The site on this bacterial CoA-binding domain-containing protein posed a mixed chemical problem. It offered a strand with backbone groups available for hydrogen bonding, flanked by prolines, leucines and aromatic rings, with polar side chains scattered among them. A binder had to cover the greasy parts while replacing the water it stripped from the polar ones.

The target sequence was: MSDARPKVAVVGASLDRSKFGNKAVRAFVDQGWEVFPVHPKLTEIEGLRAYPNLAAIPETHLERVSLYVPPEIGIGVLDQIAAKQVDEIWLNPGTESPALLERAEALGLNVIQACSILAIGEHPGKY

The starting design, a 64-residue minibinder, was: QEKKLYEFKLSDNFTMTARVTEDQYEKYQEIVKEYQAKGKKPDIYIINGKLYVMGDGGTLVAIN

Predicted starting complex, target first:
């Protein structure tokens, strides 16, 4: 039996605390999640180790991947998601496109279009 | 019925696009009016192309 925290990768994590990619990292931490910030160059975000891509995260299973990148970047992330065991892919506002949604369906991904912060019982205005 | 792209207003003034039928979009608009009458905004989720609203008890309710 596992007491392990649920795991989330925040793709498009940021150092800028006014951006949702940073607010999401802080909100998931406050709600007891194990958080994996993803950013192509940064190695630390909000006191957490940040990873250059999903493949670099040393976990095979993630409960969620939450996207905060434009769809032209996010569509490339979908293939990385398919190589892991990811229960839910969360597309936050501005991250969706018809092409991205079509690719996600073709890969058999479980897609939720909603605000990730609200979904865990937090409010973006708190951050 | 043919699906078209519509915009949906999430909480905190965010918008999101999805393809749904006109009937589905009309039901969304009715729910928005119901919530507006009570001074509220519905918390909308789109899961694998289907619309849901978060109910008062924390359970997602399908918009059919």
């Amino acid at each position: 039996m596992s007491d392990a925290r649920p795991k989330v990768a925040v793709v498009g994590a940021s150092l800028d605390r006014s951006k949702f990619g940073n607010k999401a990292v802080r909100a998931f931490v406050d709600q007891g999640w194990e958080v994996f910030p993803v950013h192509p160059k940064l190695t630390e975000i909000e006191g957490l180790r940040a990873y250059p891509n999903l493949a670099a995260i040393p976990e095979t299973h993630l409960e969620r991947v939450s996207l905060y990148v434009p769809p032209e970047i996010g569509i490339g992330v979908l293939d990385q998601i398919a190589a892991k065991q990811v229960d839910e892919i969360w597309l936050n506002p501005g991250t969706e496109s018809p092409a991205l949604l079509e690719r996600a369906e073709a890969l058999g991904l479980n897609v939720i279009q909603a605000c990730s912060i609200l979904a865990i019982g937090e409010h973006p205005g708190k951050y | 019925q043919e699906k078209k792209l519509y915009e949906f207003k999430l909480s905190d003034n965010f918008t999101m696009t999805a393809r749904v039928t006109e009937d589905q979009y009309e039901k969304y608009q009715e729910i928005v009016k119901e919530y507006q009458a009570k001074g509220k905004k519905p918390d909308i989720y789109i899961i694998n192309g289907k619309l849901y609203v978060m109910g008062d008890g924390g359970t997602l309710v399908a918009i059919n």

Every structure and binding effect described here was computed, and none was measured.

In the starting model, the binder's third strand, carrying Y45, I46 and I47, lay along the target's strand, with N48 in the loop just beyond. The binder's first strand contributed L5 and L10, and its second F14, M16 and T17. Each step made one swap in the current lead, which at first was the starting design.

Introducing D12E gave no real shift in predicted binding. Neither aspartate nor the longer glutamate made a steady contact with the target from this loop, so the extra methylene apparently had nothing to work on. The binder's L10 lost touch with target P93, at no evident cost, and the swap was not kept.

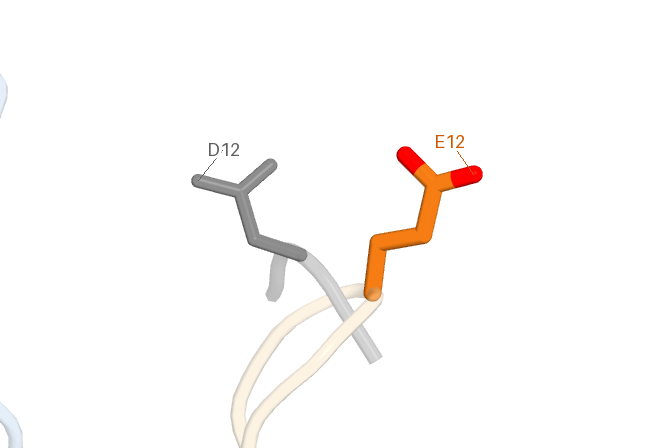
D12E is shown with the old side chain gray and the new one orange; target residues, blue in close-ups, are too distant to appear here. Only one of the repeated predictions is pictured each time, with dashes for its possible hydrogen bonds; the text counts only contacts that most of the models share.

With I46N adopted, the target was expected to be held far more weakly. I46 had paired backbone to backbone with target Q113 and also rested against it, whereas the variant could not be placed reliably. Asparagine has the same backbone groups, so the likely losses were nonpolar bulk and isoleucine's preference for strands.

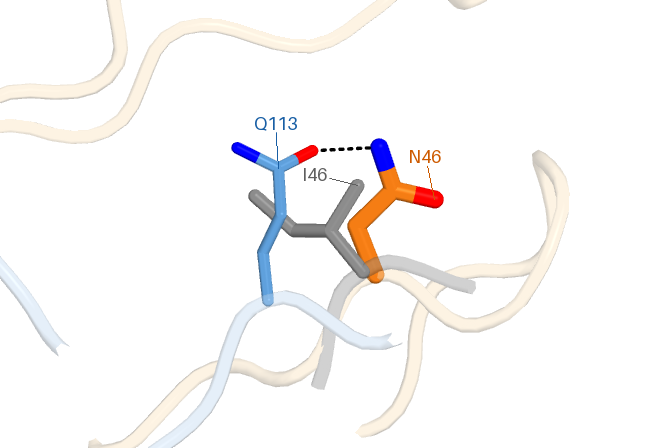
I46N is shown beside target Q113.

When I47Y was made, modelled binding went down steeply. The isoleucine had lain against target I112, an aliphatic pairing between neighbouring strands. No convincing complex emerged with tyrosine, perhaps because its long, flat ring could not fit the same space.

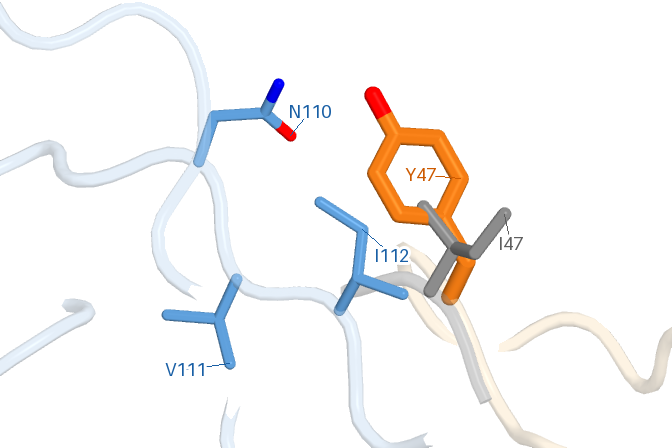
I47Y is shown with target N110, V111 and I112.

Under L10E, predicted affinity moved far downward. From the first strand, the leucine had covered target P93 and A114, and with glutamate the binding arrangement became uncertain. Neither target side chain can compensate a charge, which probably made glutamate costly to bury.

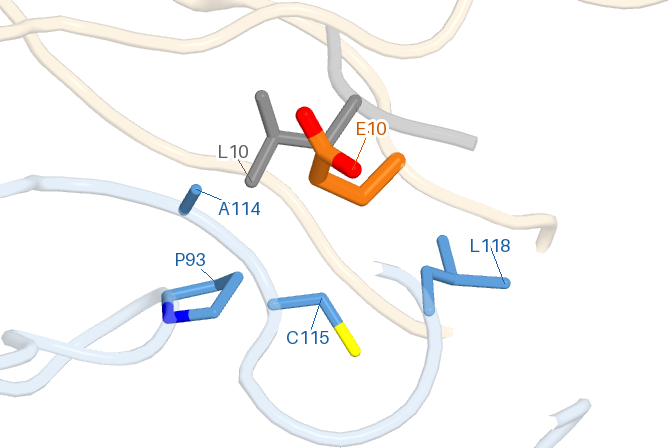
L10E appears with target P93, A114, C115 and L118.

Introducing I47L brought a decline in predicted binding, though a smaller one than tyrosine had. The contact with target I112 again gave way to an unreliable model. Since leucine matches isoleucine in size and greasiness, the position seemed to care about shape, particularly branching close to the backbone.

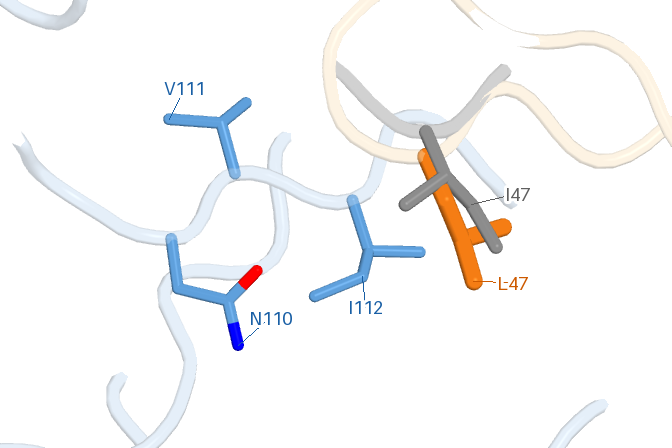
I47L appears alongside target N110, V111 and I112.

With F14D in place, the computed hold on the target was far weaker. The phenylalanine on the second strand had nestled against target F20 and P93, while the aspartate variant found no dependable position. A short, charged side chain was presumably a poor partner for those nonpolar rings.

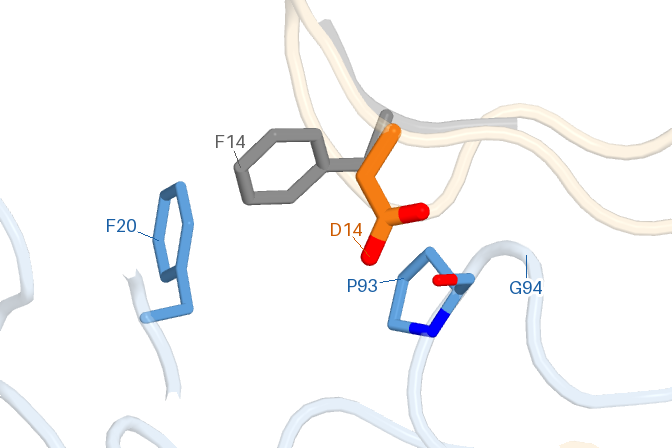
F14D is drawn with target F20, P93 and G94.

When Y45M was made, predicted binding went down. The tyrosine had spanned target W90, A114 and A119, and the methionine model was too uncertain to read contacts from. A flexible chain may simply have covered that patch less well than a broad ring.

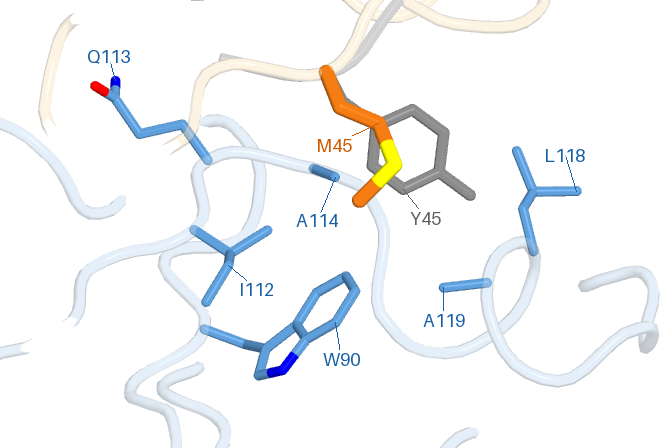
Y45M is shown among target residues including W90, A114 and A119.

Under N48H, modelled affinity dropped sharply. The asparagine had hydrogen-bonded to target N110 and had engaged the backbone of target V111 through both its own backbone and its side chain. Histidine yielded no trustworthy complex; its ring can donate and accept hydrogen bonds, but probably not with the amide's geometry.

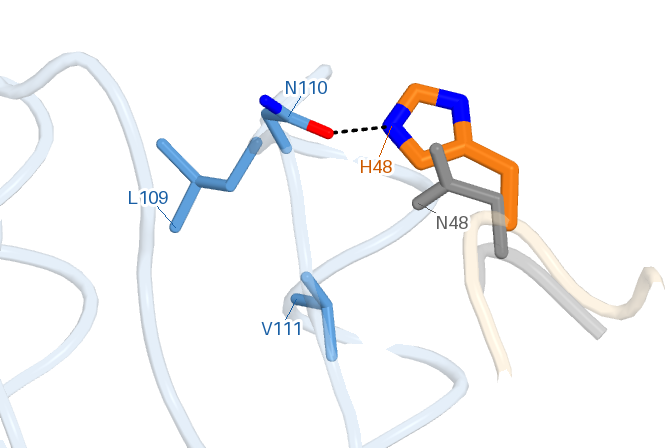
N48H is shown with target L109, N110 and V111.

Introducing F14W left predicted binding about where it was. Tryptophan kept the contacts with target F20 and P93 and also reached C115, but the binder's L10 came off target P93 and its M16 off target L91. Gains and losses may have cancelled, and the current lead kept its phenylalanine.

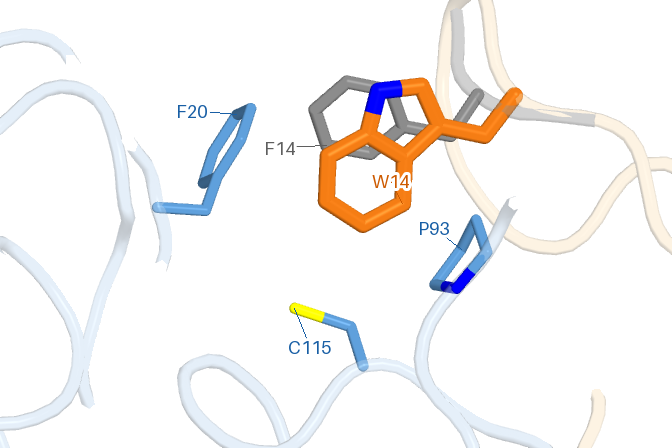
F14W appears with target F20, P93 and C115.

With L10F adopted, the target was expected to be held about as tightly. Leucine had touched target P93 and A114, whereas phenylalanine touched Q113 and A114, and the binder's M16 lost target L91. Set beside the glutamate result, this suggested that nonpolar character mattered more here than exact shape. The swap was not carried forward.

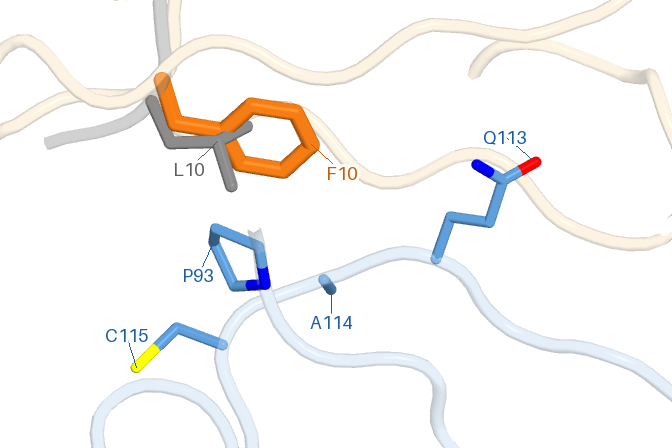
L10F is drawn with target P93, Q113, A114 and C115.

When L5W was made, predicted binding went up. Leucine on the first strand had reached only P98 in a target helix, while tryptophan covered both P98 and L101. The larger ring plausibly buried enough extra nonpolar surface to outweigh the binder's L10 leaving target P93. This variant became the current lead.

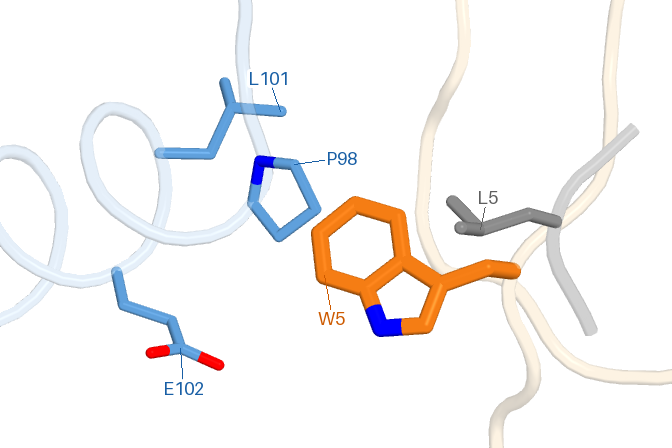
L5W is shown beside target P98, L101 and E102.

Under I46K, computed affinity fell far below that of the new lead. The backbone pairing and side-chain contact with target Q113 gave way to an unsettled model. Lysine, like asparagine, is polar and lacks a β-branch, so both results pointed to a need for a compact, nonpolar strand former.

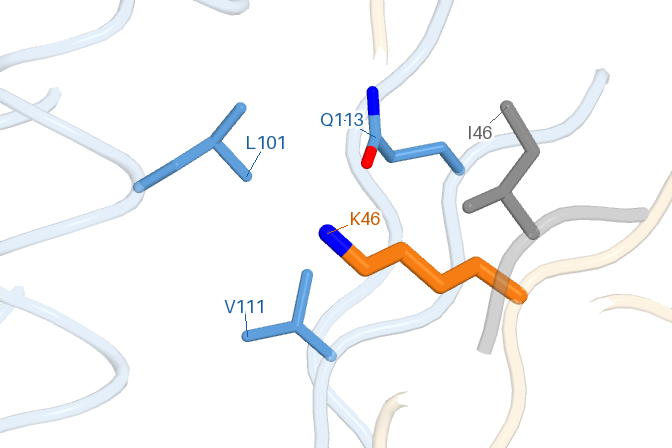
I46K appears with target L101, V111 and Q113.

Introducing N48T produced a large decline in predicted binding. In the current lead, the asparagine leaned on target N110 as well as hydrogen-bonding to it and to V111. Threonine left the complex poorly defined, and its single hydroxyl seemed unlikely to bridge those partners as an amide could.

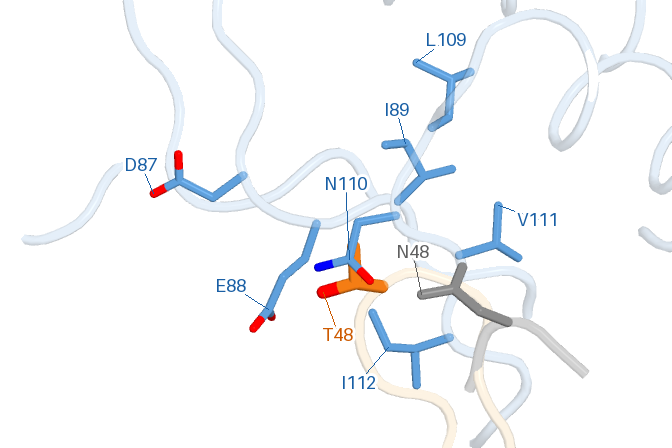
N48T is shown among target residues including L109, N110, V111 and I112.

With N48S in place, the modelled grip on the target was much weaker. No reliable arrangement replaced the network around target N110 and V111. Serine is small enough to make crowding an unlikely cause, so the common thread with histidine and threonine appeared to be the missing amide.

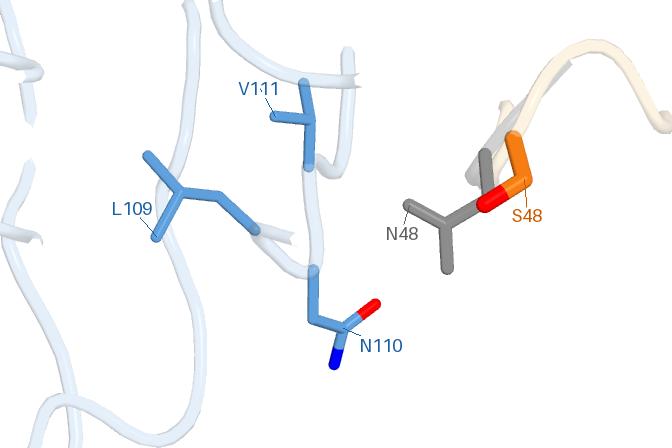
N48S is drawn with target L109, N110 and V111.

When Y45I was made, predicted binding went down a long way. The ring that had lain across target W90, A114 and A119 was gone, and the binder could not be located with confidence. Isoleucine is nonpolar and suits strands, so what it lacked was probably tyrosine's reach and flat face.

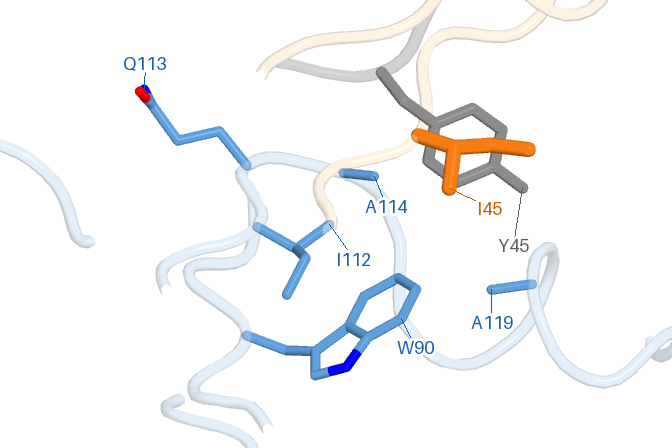
Y45I appears with target W90, I112, Q113, A114 and A119.

Under I44A, modelled affinity moved sharply downward. Isoleucine and alanine alike only grazed target Q113 and A114 from the third strand, so direct contacts did not explain the result. However, the binder's M16 lost target L91, P93 and E96. I44 may have been supporting the binder's own structure and thereby holding M16 in position.

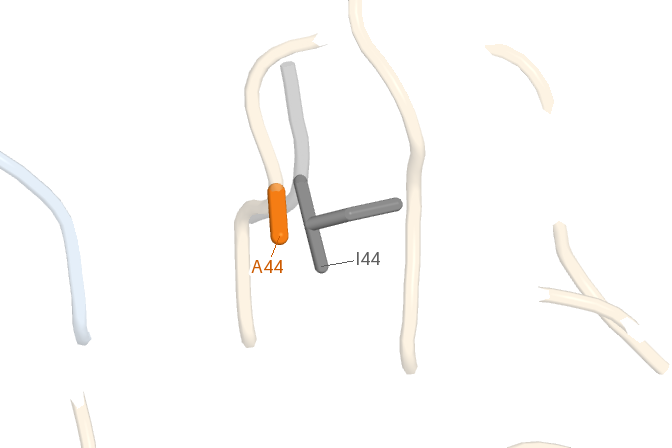
I44A is shown with no target residue near enough to draw.

Introducing F14Q gave a large improvement in predicted binding. Glutamine lay against target F20 and P93 as phenylalanine had, and the differences appeared elsewhere. The binder's W5 gained target E96, its L10 gained L118 and its D12 gained H123, while its M16 gave up L91 and E96.

A slender, neutral amide may have let the binder settle differently, with more reach than aspartate and none of its charge, although the local contacts did not establish this. The variant, now carrying L5W and F14Q, became the current lead.

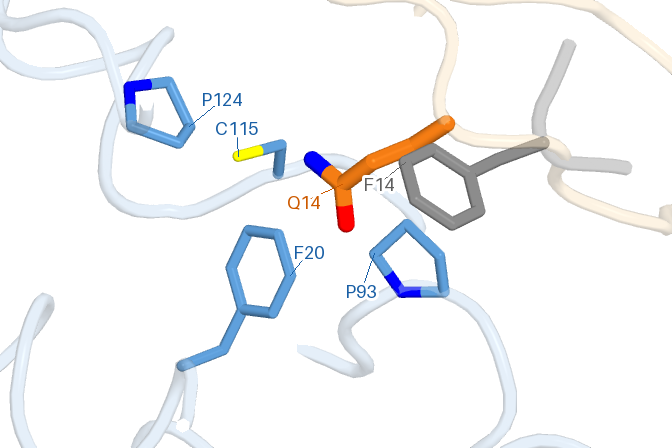
F14Q is shown with target F20, P93, C115 and P124.

With Y45M made in this lead, the target was expected to be held more weakly. This time the model was readable: methionine kept target W90 and A114 but missed A119. The binder's D43 and M54 picked up target L118, while the newly gained contacts of its W5, L10 and D12 disappeared. That supported the idea that tyrosine covered the patch more fully, and it stayed.

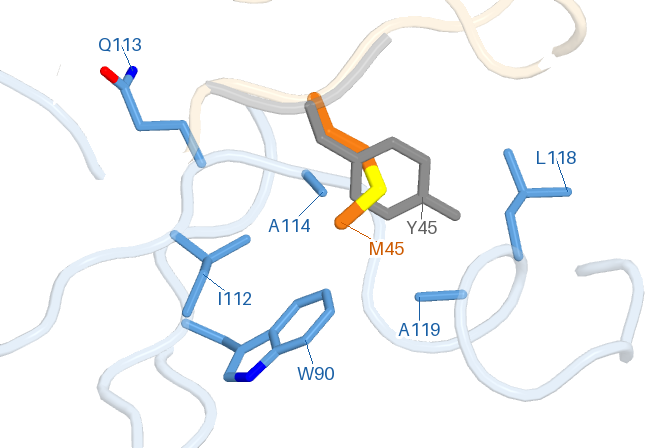
Y45M is drawn with target residues including W90, A114, L118 and A119.

When Q14M was made, computed binding went down steeply. Methionine retained target P93 but lost F20, and the binder's W5, L10 and D12 let go of target E96, L118 and H123, respectively. Methionine is about as long and flexible as glutamine, so slenderness alone could hardly explain glutamine's advantage. The polar amide probably mattered, though no hydrogen bond from it to the target was seen.

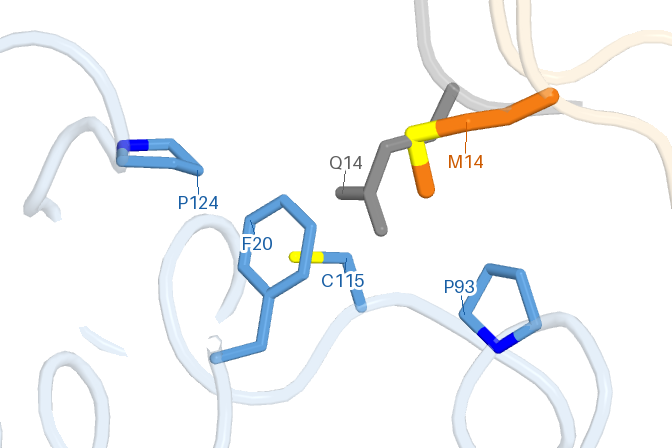
Q14M appears beside target F20, P93, C115 and P124.

The best design overall carried L5W and F14Q. It was predicted to bind far better than the start, and its interface was modelled with confidence.

Its sequence was: QEKKWYEFKLSDNQTMTARVTEDQYEKYQEIVKEYQAKGKKPDIYIINGKLYVMGDGGTLVAIN

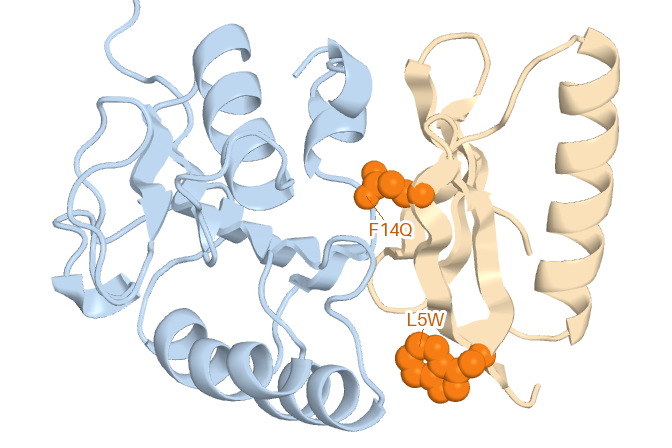
The whole final complex is shown with the target pale blue, the binder pale orange and the side chains changed by L5W and F14Q as orange spheres.

What the predictions favored against this target was, first, a closely fitted strand pairing. The binder's I46 paired with target Q113 and its I47 lay against target I112, with β-branched, nonpolar isoleucine preferred over every alternative tried. On one side, binder position 45 called for an aromatic ring across target W90, A114 and A119. On the other, position 48 called for asparagine's amide against target N110 and V111. The binder's I44 was worth keeping despite its marginal contact.

Around that core, the predictions favored a large aromatic at binder position 5, where tryptophan finally covered target E96, S97, P98 and L101. They also favored a nonpolar residue at position 10, which ended up on target L118, and glutamine at position 14 against target F20 and P93. The binder's D12 finished against target H123 and P124, but was varied only before it made those contacts. Its M16, on target P93, Q113 and A114, and its T17, hydrogen-bonded to target E96 and Q113, were never swapped, so their preferences remained open.

The changes to avoid, by these predictions, were acidic side chains at binder positions 10 and 14, polar ones at 46, and trimming position 44 to alanine. Similar size was no guarantee either, since leucine for isoleucine at 47 and methionine for glutamine at 14 both lowered predicted binding.